# Tuning a minibinder against a Saccharopolyspora kobensis ferredoxin

The target is a ferredoxin from Saccharopolyspora kobensis: MSWSIEIDANTCIGSGMCAGVAPDQFELVEGYASAKQSQVEPSDEVVDAAESCPVEAILVKEVGSGRVIAPEE

The starting design is a 92-residue minibinder: SNYNFYIFKYNLSALLQVQMGVSPEEADEILRGDSPEEVFYEVLDFFREAFGAEDIDRFEREYESVEFVDGNTLRIGANIIKLYRRLKRKHR

Modelled complex:
Amino acid sequence: MSWSIEIDANTCIGSGMCAGVAPDQFELVEGYASAKQSQVEPSDEVVDAAESCPVEAILVKEVGSGRVIAPEE
Amino acid sequence: SNYNFYIFKYNLSALLQVQMGVSPEEADEILRGDSPEEVFYEVLDFFREAFGAEDIDRFEREYESVEFVDGNTLRIGANIIKLYRRLKRKHR
Repeated sequence: MSWSIEIDANTCIGSGMCAGVAPDQFELVEGYASAKQSQVEPSDEVVDAAESCPVEAILVKEVGSGRVIAPEE
Repeated sequence: SNYNFYIFKYNLSALLQVQMGVSPEEADEILRGDSPEEVFYEVLDFFREAFGAEDIDRFEREYESVEFVDGNTLRIGANIIKLYRRLKRKHR
């Protein structure tokens, strides 16, 4: 158990890419992105969701260290 | 489905407008295609103009054997957005 998901609600436009590429971890709630769990096991799909958000609303960090996993700067 | 194509175009339009500063009217013109395959090549042509051809041509070659179907439309859209990120980092 090692990654956290943060979604900037002010940035999210509800475009749905995250729910489409990572449906096990993301959903749209009332038209905006929501993480199904705030802490998740590492996966490529979570990285994909953060890296493919066209407005960069999703931030994934390693729990404990706070190291940013995605999106890469 | 039409839903996946809509999501595909909407996300690419948002990328163009929010991160690349393209006007709504120009984004509509760039994304004028009627299929995921048409829009894929239209966006790559725009990226080629903005970033030069080398990296875009290399990315495009990975799709020579790929069939554009509903089941992979959103993944292809995600891969285009990730390409933009690599190009942005390289041309920073």

Binder helix 1 lies against the target loops carrying S15 and P54. Binder helix 5 also reaches target P54, and its basic side chains meet the target's acidic D48, E51, E56, E72 and E73. All structures and binding effects here are computed, and none has been tested experimentally.

Each variant is built on and compared with the current lead, initially the starting design. Substitutions always refer to the binder.

## Around target P54 and S15

The short version for I81->T: likely much worse binding. From helix 5, the isoleucine rests against target S52 and P54, whereas threonine reaches only S52. Binder N11 also loses its hydrogen bond to the backbone of target S15. A smaller, more polar side chain probably leaves the nonpolar proline ring poorly covered. The starting design stays the lead.

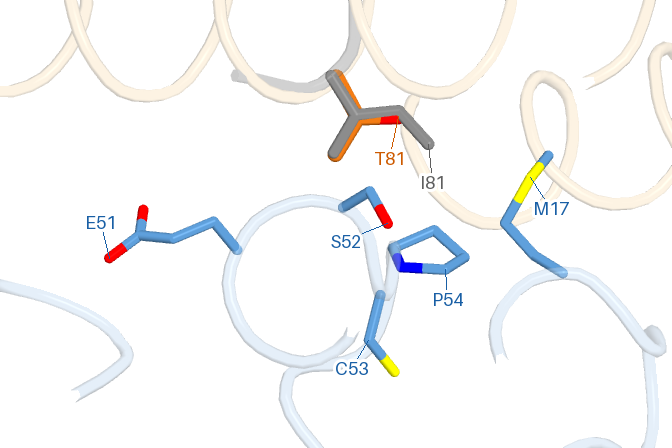
Binder I81->T beside target S52 and P54, with the old side chain in gray, the new one in orange and target residues in blue. These views use one predicted model apiece and draw its polar contacts as dashes; some don't hold up in repeat predictions, and the text doesn't count them.

In helix 1, N11->T + A14->I + V18->I is predicted to make the binder bind worse. Threonine keeps a hydrogen bond to target S15 but gives up asparagine's bond to that residue's backbone. Binder I14 adds target I13 to its P54 contact, and binder I18 still meets target V55. Meanwhile, binder I81 loses touch with target P54. The added bulk may shift how the helices sit, but no single substitution can be blamed, and none is kept.

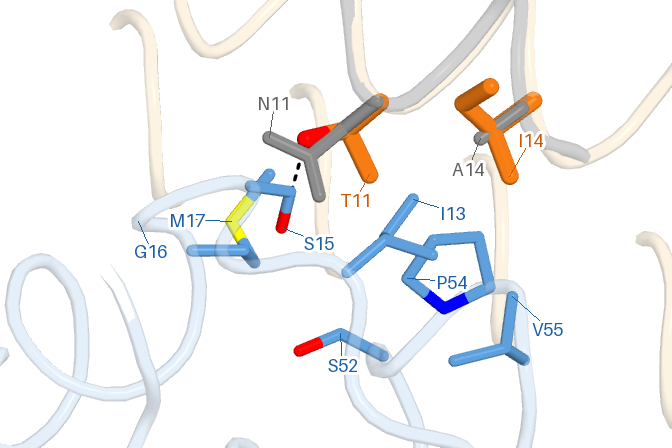
Binder N11->T and A14->I near target I13, S15, M17 and P54.

The N11->S variant is thought to leave the binder better able to bind. Serine also keeps a hydrogen bond to target S15 and the P54 contact, while giving up the backbone bond and the contact with target M17. Binder I7 now meets target G16 and M17, and binder A14 reaches target I13. My inference is that a small polar residue lets helix 1 settle against this loop. This variant becomes the current lead.

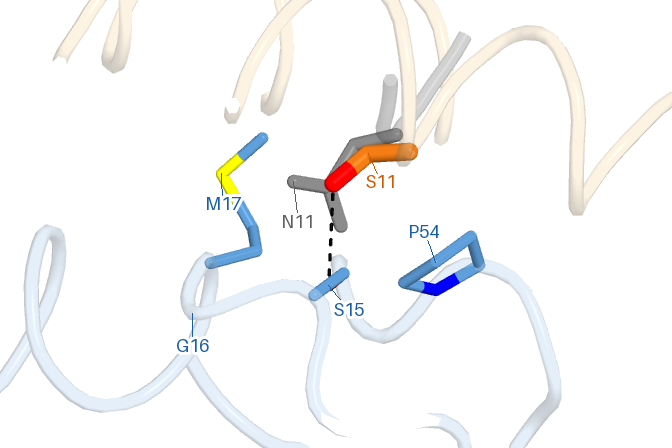
Binder N11->S with target S15, G16, M17 and P54.

## The end of helix 5 and the target's glutamates

The K88->I variant is expected to perform far worse than the current lead. In the lead, this helix 5 lysine forms a salt bridge with target E56, while isoleucine finds no lasting partner. Binder R85 also loses its salt bridge to target E51. Weaker charge pairing along this acidic edge is a plausible cause. The lead is unchanged.

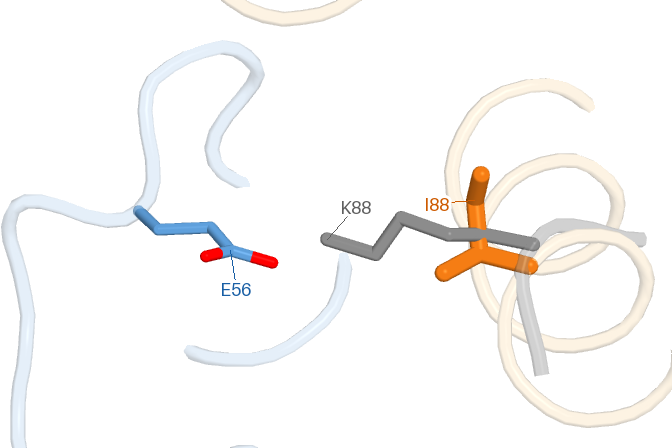
Binder K88->I near target E56.

For S11->L + R85->T + K88->N, the short version is likely much worse binding. The model cannot place this binder reliably, so there are no new contacts to read. In the lead, binder R85 forms salt bridges with target E51 and E56, touches P71 and hydrogen-bonds to the E72 backbone. The variant removes that charge and the one at 88, and replaces the hydroxyl facing target S15 with a larger, greasy group. Any of these could contribute, and all are dropped.

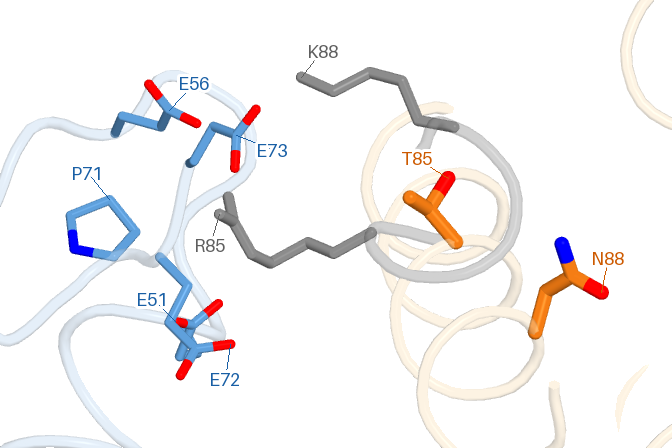
Binder R85->T and K88->N near target E51, E56, P71 and E72.

L15->I + R85->E + K88->D is predicted to make the binder bind far worse. In helix 1, isoleucine keeps leucine's contact with target P54. Binder E85, however, puts a negative charge near target E56 where arginine made salt bridges, and binder D88 has no stable contact. Repulsion is the natural suspect, though the substitutions are not separated here. The lead stays as it is.

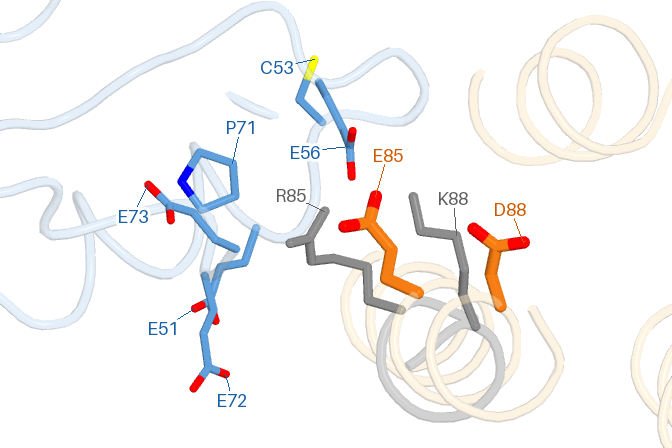
Binder R85->E and K88->D near target E51, E56 and E72.

## Helix 3 and the middle of the interface

The A50->V variant is thought to leave the binder about as able to bind as before. This position is in helix 3, and neither alanine nor valine makes sustained contact with the target, which fits the neutral result. It is not carried forward.

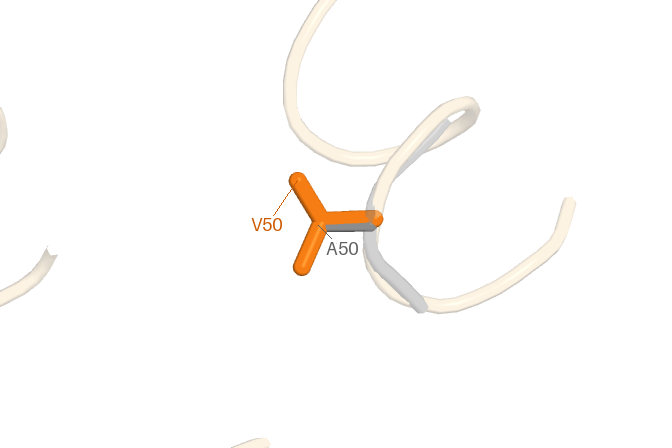
Binder A50->V, with no target residue close enough to show.

Back in helix 1, L15->M is expected to perform on par with the current lead. Methionine lies against target P54 as leucine does, suggesting that either nonpolar chain can serve. Binder R89 picks up a salt bridge to target E72 without a clear overall benefit. Leucine stays.

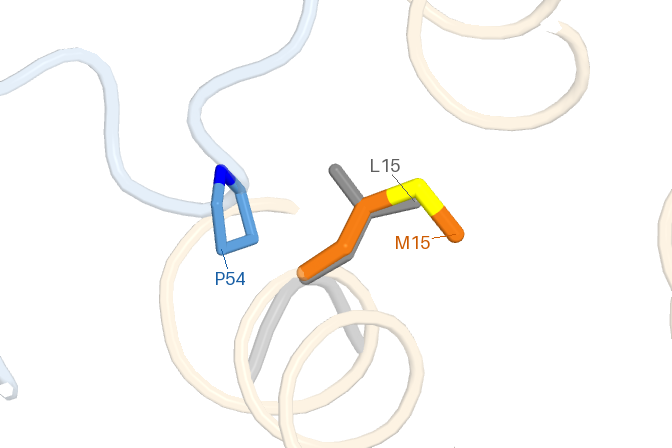
Binder L15->M beside target P54.

The short version for S11->F + R89->K + R92->K: likely much worse binding. No dependable bound arrangement emerges. In the lead, binder S11 hydrogen-bonds to target S15, binder R89 in helix 5 contacts target E73, and binder R92 in the terminal loop only grazes E73. The lysines preserve charge, so I suspect the bulky ring at 11, but this combination cannot establish that. None of it is kept.

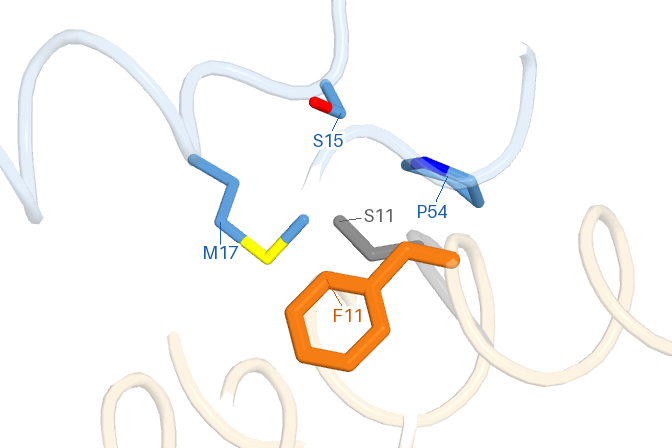
Binder S11->F near target S15, M17 and P54.

I81->A is predicted to make the binder bind far worse. Like threonine, alanine keeps target S52 and loses P54, and binder Y10 and A14 lose interactions with target I13. Because alanine is nonpolar, polarity alone seems unable to explain the trouble at this position; reach probably matters too. Isoleucine stays.

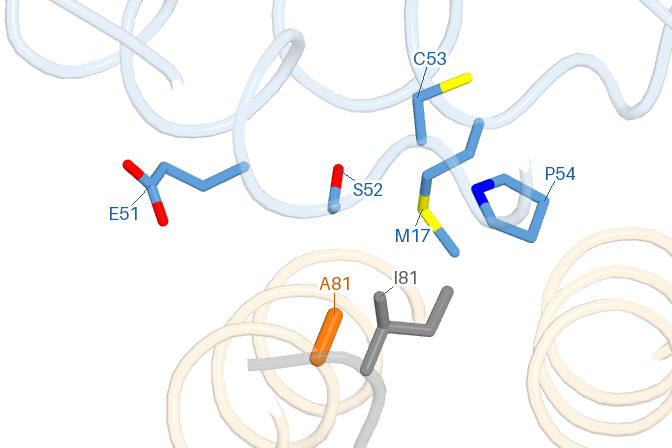
Binder I81->A beside target S52 and P54.

The L15->K variant is thought to leave the binder less able to bind. Lysine retains leucine's contact with target P54 and adds both a hydrogen bond to its backbone and a salt bridge to target E56. In exchange, binder Q19 loses its own bond to that backbone, and binder I7 and A14 lose target M17 and I13, respectively. The new polar interactions apparently do not repay the disturbance along helix 1, so the lead is unchanged.

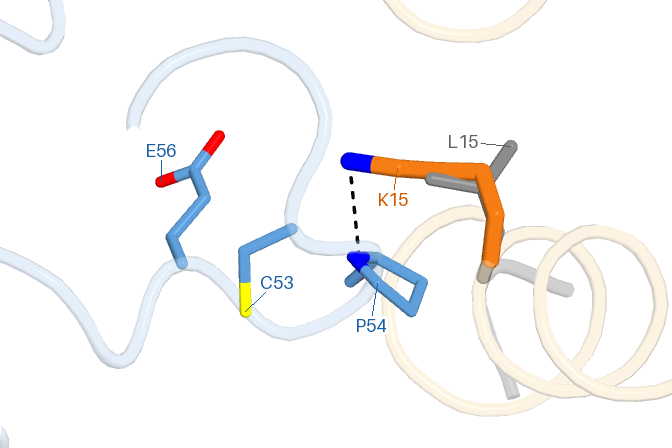
Binder L15->K with target C53, P54 and E56.

## Along helices 1 and 5

Y10->K + Q19->K + K88->H is expected to perform better than the current lead. In helix 1, binder K10 still lies against target I13 and S15, although tyrosine's hydrogen bond to the I13 backbone is gone. Binder K19 trades glutamine's bond to the target P54 backbone for a salt bridge with E56. Binder H88 makes no persistent contact, and binder R89 gains a salt bridge to target E72.

One reading is that K19 takes over the E56 pairing from K88, which would explain why losing that lysine is tolerated here but not with isoleucine alone. The gain belongs to the set, and all three substitutions enter the current lead.

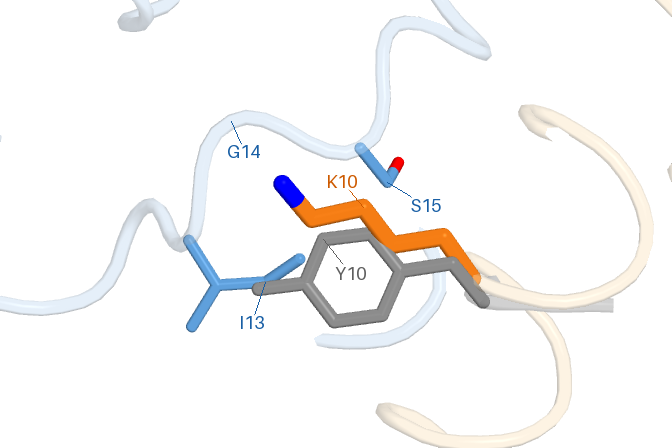
Binder Y10->K near target I13, G14 and S15.

For I81->E, the short version is likely much worse binding. The model finds no trustworthy placement for the binder. Glutamate would put a charge where isoleucine covers target S52 and P54, close to the acidic target E51. That fits the earlier signs that this spot needs a sizeable nonpolar group. The lead keeps I81.

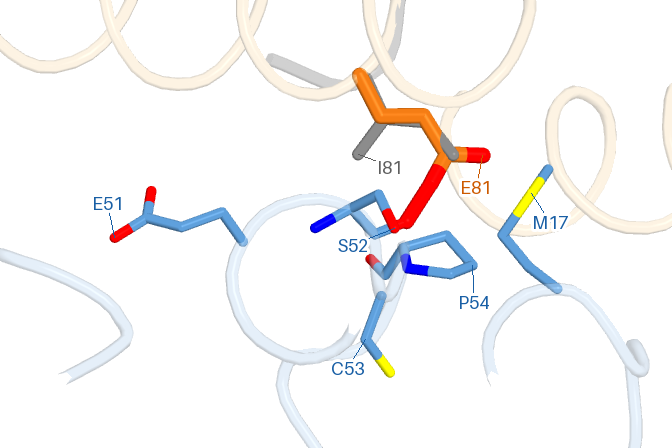
Binder I81->E near target E51, S52 and P54.

I7->D is predicted to make the binder bind worse. The helix 1 isoleucine covers target G16 and M17, while aspartate only brushes target S15. Binder Y3 now contacts that stretch, but binder K10, S11 and A14 lose target S15, M17 and P54, respectively. A short, charged side chain seems a poor partner for this nonpolar surface, and it is not kept.

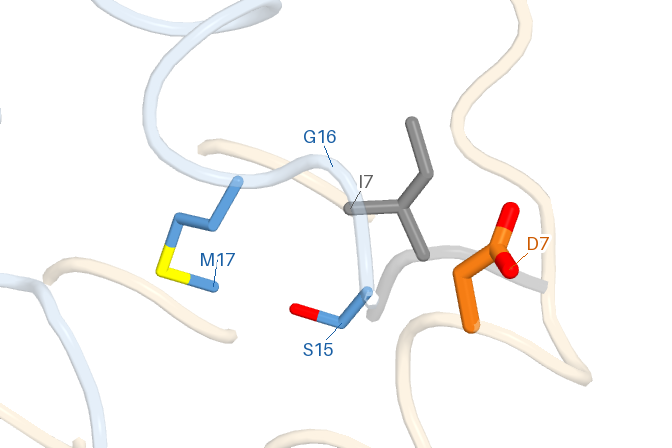
Binder I7->D near target S15, G16 and M17.

The I7->V + L15->I + R85->E variant is thought to leave the binder far less able to bind. Binder V7 still meets target G16 and M17, and binder I15 still meets target P54. Binder E85 loses arginine's salt bridges and backbone hydrogen bond, and again sits near the like charge of target E56. Charge reversal is the likeliest cause, although both variants carrying it also carry L15->I. The lead stands.

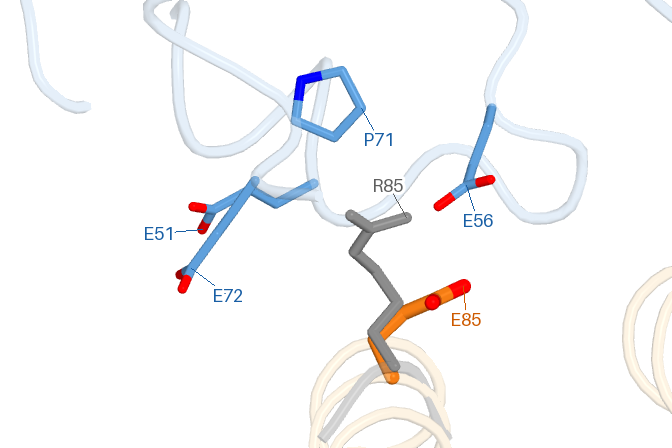
Binder R85->E near target E51, E56, P71 and E72.

N79->D is expected to perform about as well as the current lead. Although it belongs to helix 5, this position has no regular target contact with either side chain. An added negative charge appears tolerable when it does not engage the target. Asparagine stays.

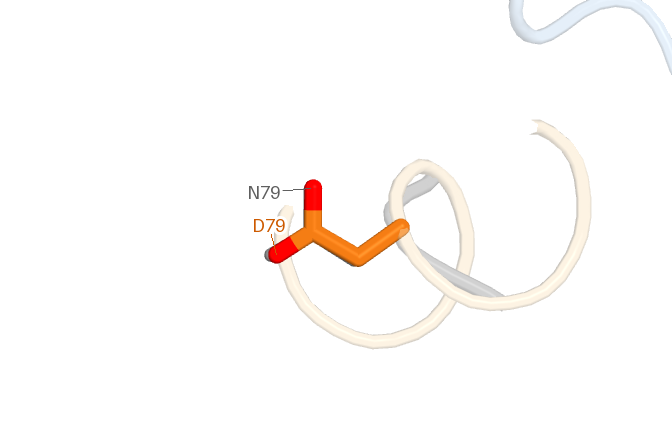
Binder N79->D, with no target residue close enough to show.

## The complete interface

The best design overall carries Y10->K + N11->S + Q19->K + K88->H: SNYNFYIFKKSLSALLQVKMGVSPEEADEILRGDSPEEVFYEVLDFFREAFGAEDIDRFEREYESVEFVDGNTLRIGANIIKLYRRLHRKHR

It is predicted to bind far better than the starting design, and its modeled interface is confident.

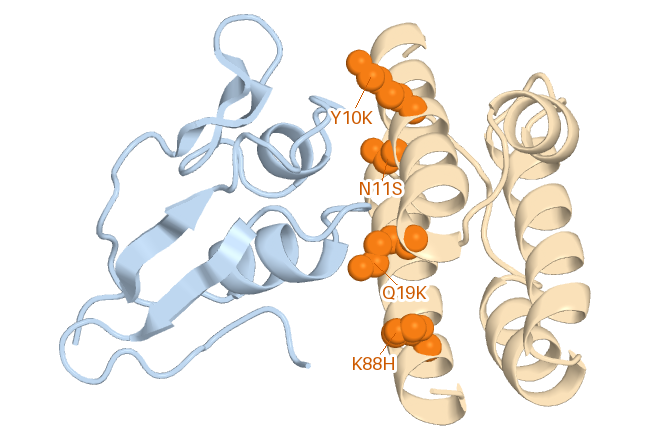
The final complex, with the target in pale blue, the binder in pale orange and side chains that differ from the start as orange spheres.

The predictions favor nonpolar cover for target P54 and the nearby loops. Binder 81 has the clearest preference, with isoleucine far ahead of threonine, alanine and glutamate. Binder 15 suits leucine or methionine better than lysine, and binder 7 suits isoleucine better than aspartate against target G16 and M17. At binder 11, they favor a small serine that hydrogen-bonds to target S15. Leucine, phenylalanine and threonine fare worse there, though only in combinations.

Around that center, the predictions favor positive charge facing the target's acids: binder R85 toward E51 and E56, plus a lysine partner for E56, supplied by binder 19 in the final design. Binder R75 and K82 pair with target D48, and binder R89 with target E72, but none is tested alone. The modeled results argue against shrinking residue 81, placing charge on the nonpolar contacts, putting an acid at 85, or removing a partner for target E56 without supplying another.